The binder covers a surface made mostly of loops, where exposed aromatic side chains lie among charged ones. That surface belongs to a putative N-acetylmannosamine-6-phosphate 2-epimerase from Bacillota, and the binder is a nanobody.

Target: MKIEELKKGLVVSCQATSEEPMRDSSIMGRFAYAAQMGGAVGVRVNGIADILACKQMVKIPVIGIVKHVYPGYWSYITPTLRDVENVYMTGAEIIAIDATKLPKPEGKTTEELLTAVRKEFPDVLLMGDVSTLEEGLAAVELGCDLVSTTLAGYTEYTKNHEDNRIIELQAPDIQLVRELVEQVKIPVVAEGRYWDDTLAAEAFKAGAHNVVIGAGITRPQIITKKIVDNIQAYL

Starting nanobody: QLQLVESGGGLVQAGGSLRLSCTASGSTIQMGWFRQGPGKEREFVAVIMTSSGTTYYVDSVKGRFTISRDNAKNTLYLQMNSLKSEDTAVYYCAALGEVSDAATSYWGKGTRVTVSS

Co-folded model of the target and the binder:
């Protein structure tokens, strides 16, 4: 069972945006292969070409998304039925969708989107990317098979407006993981700003099914900057 | 980290004009304006896509408001003409910024627009 394969494991997010030096589907496939060699239980991958490249390189589950920004909409993780269909056709084992309360393209609500997805794809494994407890509870009611804390700290209503660090380096929302685990019956994924084994251990103690790490593994430019900034403390 | 600084709000008579400005400190995927009137939820007003320049507006402002961007100054504008009392609101500059595993929203503190009859 693909969801059970993730239990108590590390999922590695293999993504690069257009401005990043590692922006290439073959490089994303090599990151996925390296993650599998290192003992990762799954990978999270954005975009059709990257998902296909990663699936050719690994046997562990692929969690697929497509980041698609529609004008005037702040939800962008697989935010339409067509985006879900495109990810589905890659053979990704799990599809993650923005399950926040943010409006979806064409004026759809999250309920309308998730209802349509389950109707069209009755057997798809759905991960709801959320930012709040209320959103997570709703995602379960709407048929998600996992809930993930991916967007905690990224939505305007969950951002720490007093923290001036870049968002990737801010602390993850471990309390949301704990609250979700206490109240939902499906697996809870700890994702968003998890950097290392120490933070992952905290998420597991909170009851996370699995933990996702991205920038701390697959974004060498950010890893380098963190080291450079930390060296300054010793000079 | 991306910062948004709004300006240009004020008191104006119905039928008048105002121009709102928002200076961004970093790169964006899209920038736009939202507003919150008294006792109302925050609503979308207008957006411009950073790379294509394509614009979108809520129906109630079409033909009266114009969103634009000055690339040299990294500044977003909202030109508001033929203002009505229903346009009274706090106007927020918003941006969707590129980040590693997710894009994130950035919001200004808002600038008040009051349209008197």
């Amino acid at each position: 069972m693909k969801i059970e394969e993730l239990k108590k494991g590390l999922v590695v997010s293999c993504q690069a945006t257009s401005e990043e030096p590692m922006r290439d589907s073959s490089i994303m496939g090599r990151f996925a292969y390296a993650a599998q060699m290192g003992g990762a239980v799954g990978v999270r991958v954005n975009g059709i070409a990257d998902i296909l490249a990663c699936k050719q390189m690994v046997k562990i589950p692929v969690i697929g998304i497509v980041k698609h920004v529609y004008p005037g909409y702040w939800s962008y993780i697989t935010p339409t039925l067509r985006d879900v269909e495109n990810v589905y056709m890659t053979g990704a084992e799990i599809i993650a969708i923005d399950a926040t309360k943010l409006p979806k393209p064409e004026g759809k609500t999250t309920e309308e989107l998730l209802t349509a997805v389950r109707k069209e794809f009755p057997d798809v494994l759905l991960m709801g990317d959320v930012s709040t407890l209320e959103e997570g509870l709703a995602a379960v009611e709407l048929g998600c098979d996992l809930v993930s804390t991916t967007l905690a700290g990224y939505t305007e209503y969950t951002k720490n407006h007093e923290d001036n660090r870049i968002i990737e380096l801010q602390a993850p929302d471990i309390q949301l993981v704990r609250e979700l685990v206490e109240q939902v019956k499906i697996p809870v994924v700890a994702e968003g700003r998890y950097w290392d084994d120490t933070l992952a251990a905290e998420a597991f103690k909170a009851g996370a099914h699995n933990v996702v790490i991205g920038a701390g593994i697959t974004r060498p430019q950010i890893i380098t900057k963190k080291i450079v900034d930390n060296i300054q403390a010793y000079l | 980290q991306l910062q948004l600084v709004e300006s240009g709000g004020g008191l104006v008579q119905a039928g008048g004009s105002l121009r709102l400005s928002c200076t961004a400190s970093g790169s964006t995927i899209q920038m736009g304006w939202f507003r919150q009137g008294p006792g109302k939820e925050r609503e979308f007003v207008a957006v411009i896509m950073t790379s294509s320049g394509t614009t979108y507006y809520v129906d109630s402002v079409k033909g009266r408001f114009t969103i634009s961007r000055d690339n040299a100054k990294n500044t977003l504008y909202l030109q508001m003409n033929s203002l009505k009392s229903e346009d009274t609101a706090v106007y927020y500059c918003a941006a969707l910024g590129e980040v590693s595993d997710a894009a994130t929203s950035y919001w200004g503190k808002g600038t008040r627009v009051t349209v008197s009859s």

All structures, and all verdicts on binding, are computed rather than measured. Numbering is sequential along each chain, not by an antibody scheme. Every swap is in the binder, and each design is compared with the incumbent, the best so far.

## Design 1

Problem: What do p.Gln30Val in the CDR1 loop and p.Ser100Gln in CDR3 do together?

Solution: The pair is predicted to be very harmful, leaving no reliable pose. Gln30 normally hydrogen-bonds to the backbone of target Gly72 and Tyr73, which valine's side chain cannot do, while Ser100 bonds to target Lys67, Glu168 and Arg219. Either swap could be responsible.

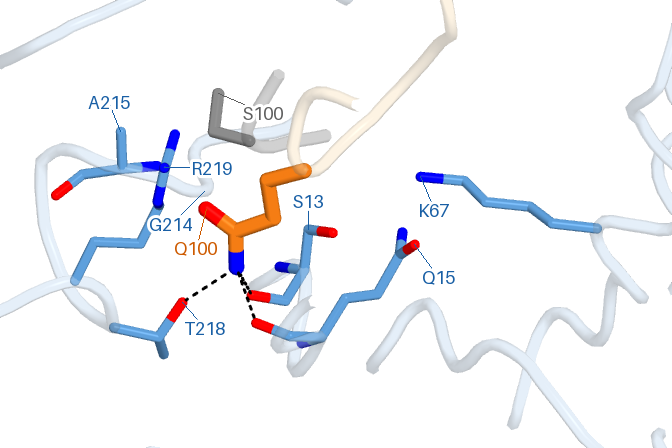
The p.Ser100Gln swap, old side chain gray and new orange, with target residues including Lys67 and Arg219 in blue. These views use one predicted model apiece and draw its polar contacts as dashes; the description keeps to bonds found in a majority of the models.

## Design 2

Problem: How does p.Ser105Tyr, late in CDR3, fare?

Solution: It is predicted to be very harmful, and the binder cannot be placed with confidence. Serine rests against target Trp74 and hydrogen-bonds to the Glu156 backbone, in a space probably too tight for a ring.

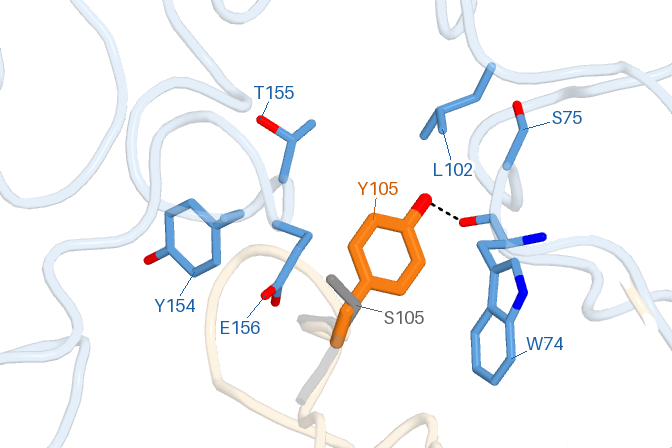
The p.Ser105Tyr swap near target Trp74, Tyr154 and Glu156.

## Design 3

Problem: What follows from p.Gln30Met with p.Ala94Tyr, at the base of CDR3?

Solution: These swaps are predicted to be severely harmful, and no convincing complex emerges. Both original residues touch target Trp74. Methionine forfeits glutamine's hydrogen-bonding amide and tyrosine may crowd the ring, but their effects cannot be separated.

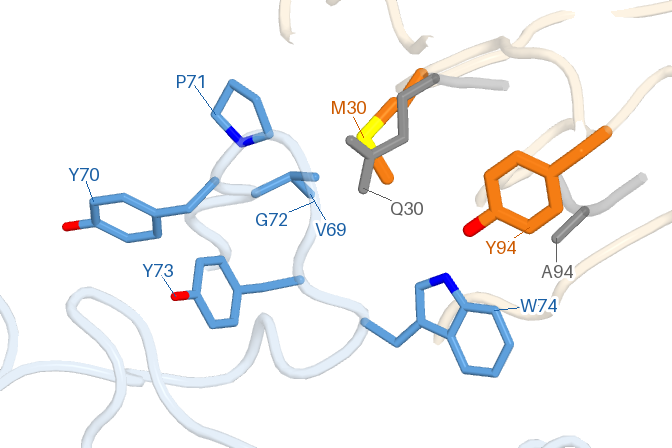
The p.Gln30Met and p.Ala94Tyr swaps beside target Val69 through Trp74.

## Design 4

Problem: What if CDR3 receives p.Leu96Trp and p.Val99Phe?

Solution: The combination is predicted to be very harmful, with no dependable binding mode. In the incumbent, Leu96 nestles against target Val69, Trp74 and Tyr76, and Val99 against target Glu168. The larger rings may not fit.

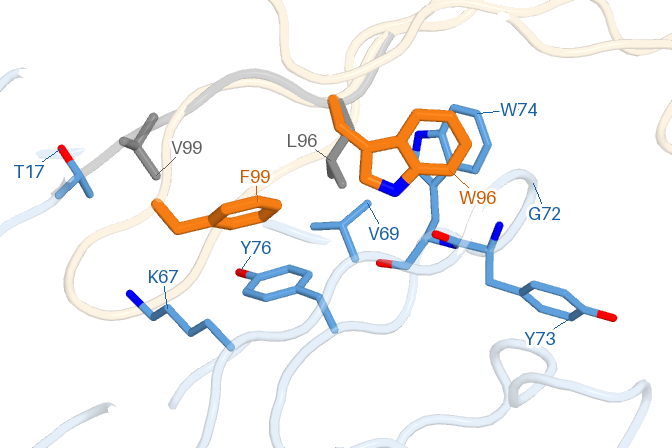
The p.Leu96Trp and p.Val99Phe variant laid onto the earlier pose, near target Val69, Trp74 and Tyr76.

## Design 5

Problem: What is the effect of p.Ser105Leu?

Solution: Leucine is predicted to be strongly harmful, leaving the pose uncertain. It cannot replace serine's side-chain hydrogen bond to the target Glu156 backbone, which suggests that polarity matters here.

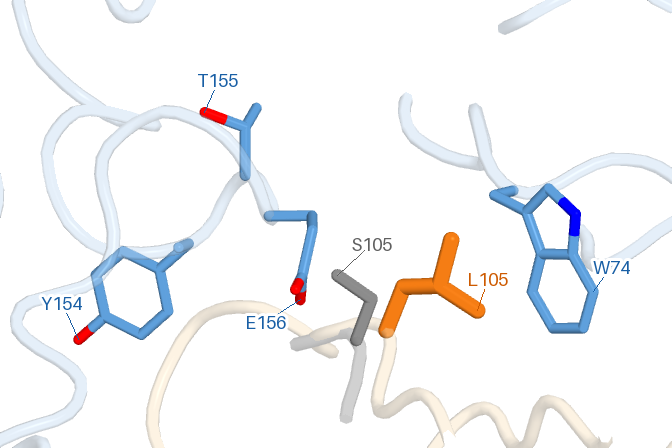
The p.Ser105Leu swap near target Trp74 and Glu156.

## Design 6

Problem: How does p.Met49Val in CDR2 combine with p.Ser105Tyr?

Solution: Together they are predicted to be very harmful, giving no trustworthy placement. Shortening Met49 could loosen its contact with target Pro71, but the tyrosine alone already causes a large setback.

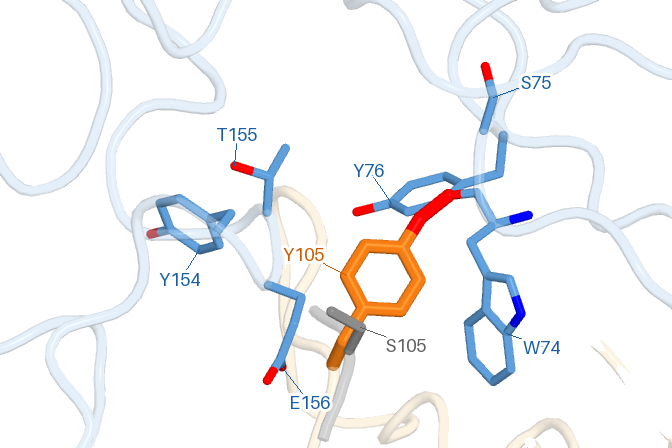
The p.Ser105Tyr swap near target Trp74, Tyr76 and Glu156.

## Design 7

Problem: What happens when p.Asp101Gln removes a charge from CDR3?

Solution: The swap is predicted to be harmless, ranking about level with the incumbent, which stays. A backbone hydrogen bond to target Lys67 gives way to packing against Arg219, so the charge appears dispensable.

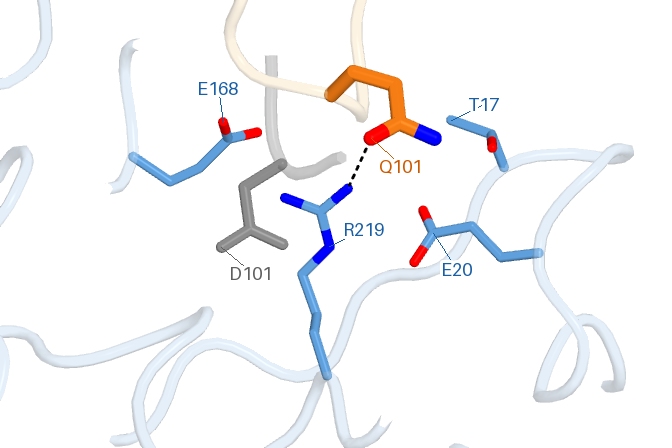
The p.Asp101Gln swap near target Glu168 and Arg219, with the old binder laid onto the new pose.

## Design 8

Problem: What does p.Leu96Trp do alone?

Solution: It is predicted to be very harmful, again with no reliable pose. Tryptophan probably overfills leucine's place among target Val69, Trp74 and Tyr76. This could account for design 4, leaving the effect of Phe99 unknown.

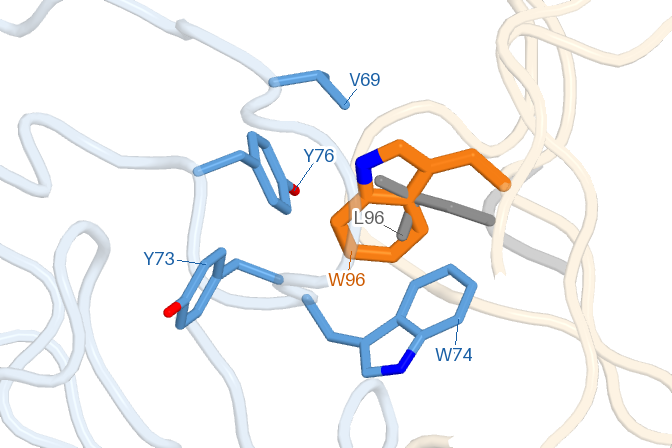
The p.Leu96Trp swap among target Val69, Trp74 and Tyr76.

## Design 9

Problem: What comes of p.Ser27Arg in CDR1 with p.Ser105Glu?

Solution: The pair is predicted to be helpful and becomes the incumbent. Arg27 reaches target Glu19, where serine has no lasting contact. Glu105 keeps serine's contacts, adding a hydrogen bond to target Trp74 and packing against Glu156. Binder Glu98 and Thr104 gain hydrogen bonds to target Thr17 and Lys159 respectively, while Ser100 loses its bond to target Lys67. Neither swap can claim sole credit.

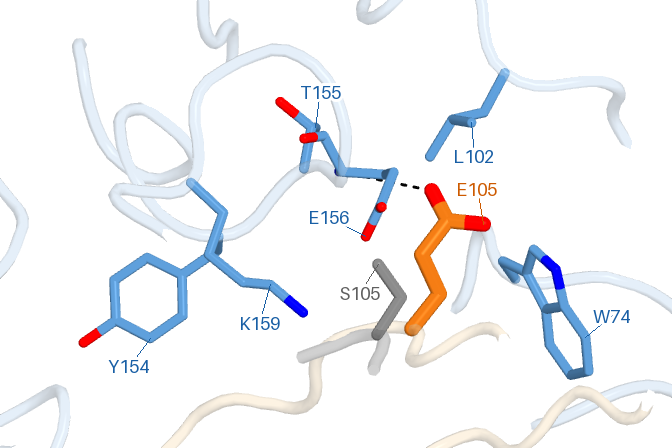
The p.Ser105Glu swap near target Trp74, Glu156 and Lys159.

## Design 10

Problem: How does CDR3 respond to p.Ala103Gly?

Solution: Glycine is predicted to be harmful. The backbone hydrogen bond to target Tyr76 survives, but alanine's packing there disappears. Binder Thr104 also loses hydrogen bonds to target Tyr154 and Lys159, perhaps because the loop loosens.

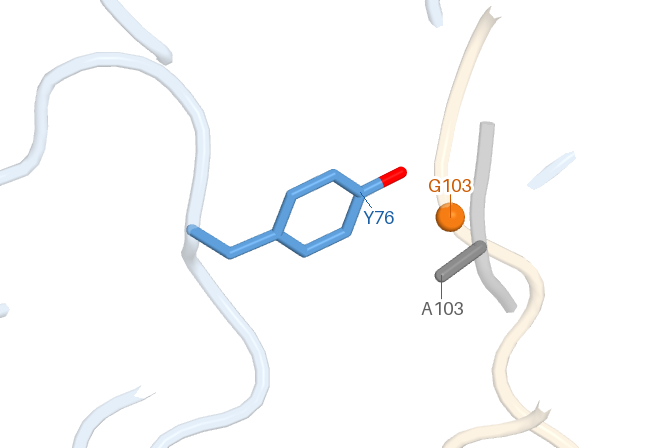
The p.Ala103Gly swap beside target Tyr76.

## Design 11

Problem: What does lengthening an acidic side chain with p.Asp101Glu do?

Solution: It is predicted to be harmful. Glutamate keeps the backbone bond to target Lys67 and adds a hydrogen bond to Gly214, but approaches target Glu191. Repulsion between the two acids probably outweighs the gain.

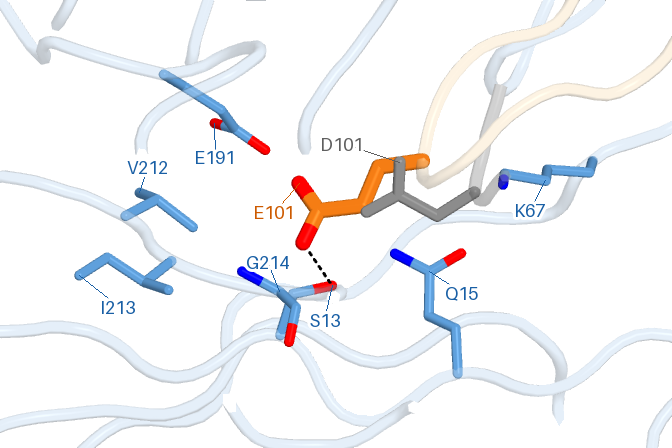
The p.Asp101Glu swap near target Lys67, Glu191 and Gly214.

## Design 12

Problem: How does p.Tyr56Asp, at the edge of CDR2, compare?

Solution: It is predicted to be harmless but offers no advantage, so the incumbent keeps tyrosine. Contact with target Pro71 vanishes, as does binder Phe44's contact with target Gly72, suggesting that both are peripheral.

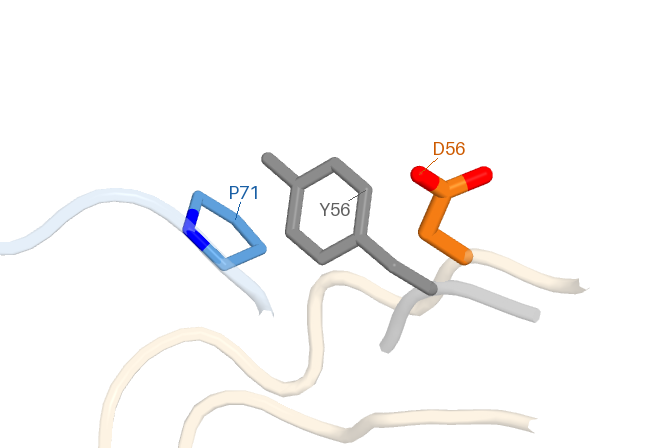
The p.Tyr56Asp swap beside target Pro71.

## Design 13

Problem: Where does p.Glu105Leu lead?

Solution: This swap is predicted to be very harmful, and no credible pose remains. Leucine cannot make glutamate's side-chain hydrogen bonds to target Trp74 and Glu156, and hydrophobic packing seems no substitute.

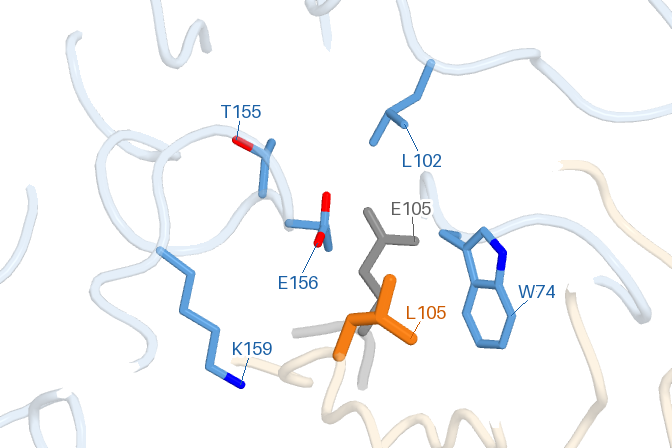
The p.Glu105Leu swap near target Trp74, Glu156 and Lys159.

## Design 14

Problem: What happens when p.Ala103Phe introduces a ring?

Solution: Phenylalanine is predicted to be helpful and joins the incumbent. It retains the packing and backbone bond to target Tyr76 while also reaching Lys67 and Val69. Since glycine ranks below alanine, this position appears to reward filling space.

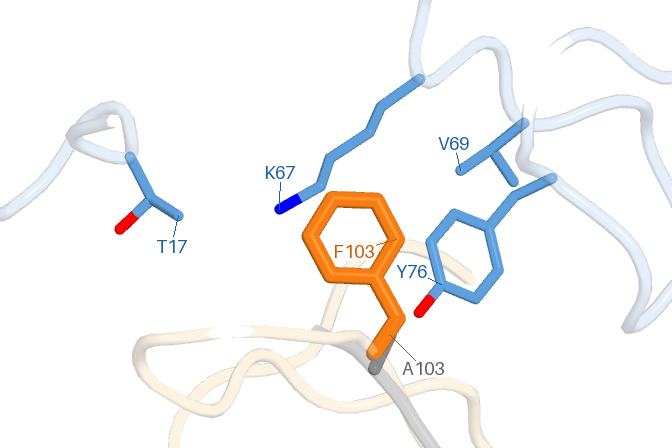
The p.Ala103Phe swap near target Lys67, Val69 and Tyr76.

## Design 15

Problem: What does removing a side chain with p.Ser100Gly do?

Solution: It is predicted to be helpful and is carried forward. Serine lies against target Glu168 and bonds through its backbone to Arg219, whereas glycine only grazes these and Thr17. Binder Phe103 also loses touch with target Lys67. The contacts do not explain the gain, though glycine may ease backbone strain.

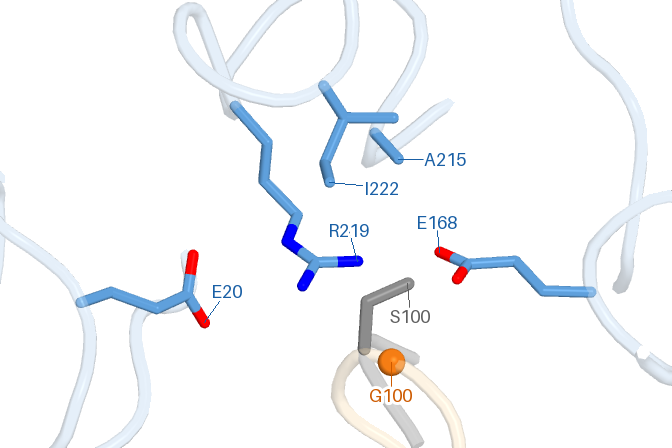
The p.Ser100Gly swap near target Glu168 and Arg219.

## Design 16

Problem: How do p.Glu98Leu and p.Glu105Asn fare together in CDR3?

Solution: They are predicted to be very harmful. Position 98 merely brushes target Thr17 either way. Asn105 still touches target Trp74, but exchanges contacts with Glu156 and Lys159 for a backbone bond to Tyr154. Binder Gln1, Gln30 and Thr104 each lose a hydrogen bond. The shorter side chain may shift the interface, although neither swap is isolated.

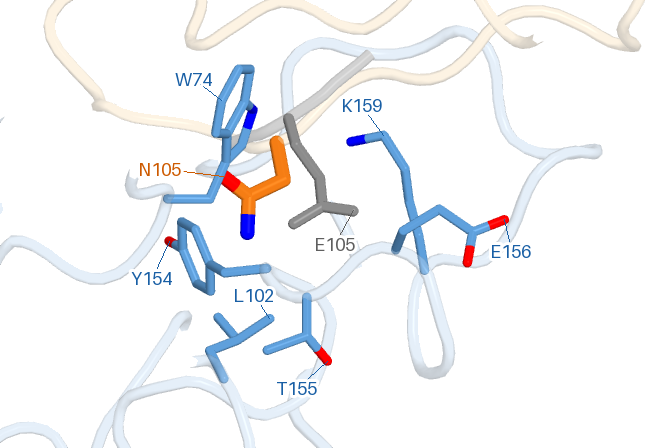
The p.Glu105Asn swap near target Trp74, Tyr154 and Glu156.

## Design 17

Problem: What results from p.Asp101Gly?

Solution: Here glycine is predicted to be harmful. Its backbone bonds to target Arg219 instead of Lys67, and binder Ala102 and Thr104 lose contacts with target Tyr154. Extra flexibility may unsettle this stretch.

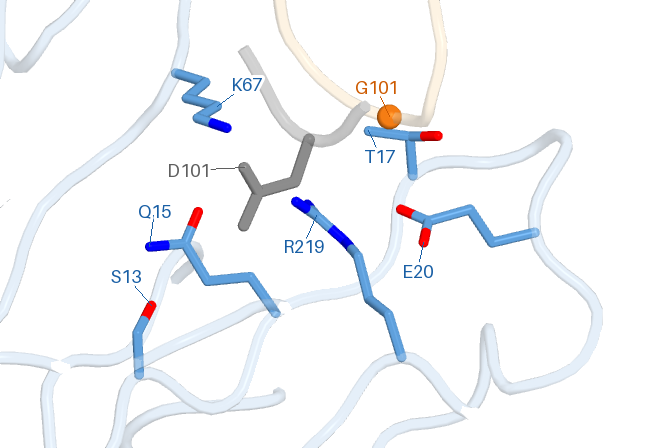
The p.Asp101Gly swap near target Lys67 and Arg219.

## What this target wants

The best overall is design 15, carrying p.Ser27Arg, p.Ser100Gly, p.Ala103Phe and p.Ser105Glu. It ranks far above the start, with a confidently predicted interface.

Its sequence: QLQLVESGGGLVQAGGSLRLSCTASGRTIQMGWFRQGPGKEREFVAVIMTSSGTTYYVDSVKGRFTISRDNAKNTLYLQMNSLKSEDTAVYYCAALGEVGDAFTEYWGKGTRVTVSS

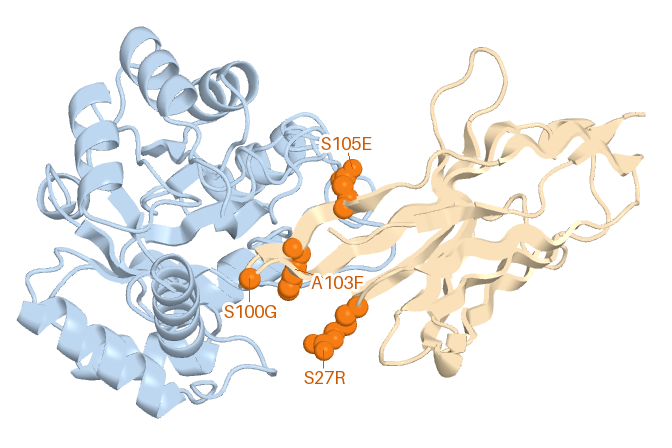
The whole final complex, target pale blue and binder pale orange, with side chains that differ from the start as orange spheres.

The predictions favor a binder built around target Val69 through Tyr76, especially Trp74. On the binder, they favor Gln30 for hydrogen bonds to that loop's backbone, leucine at 96, an aromatic ring at 103 and glycine at 100. At 105 they accept serine and favor glutamate, despite its closeness to target Glu156, at least alongside Arg27, which forms a salt bridge with target Glu19. Position 101 accepts aspartate or glutamine, and 56 can spare its ring.

The predictions disfavor tryptophan at 96, leucine or tyrosine at 105, glycine at 101 or 103, and a longer acid at 101. Replacing Gln30 or placing asparagine at 105 also looks risky, though that evidence comes only from paired swaps.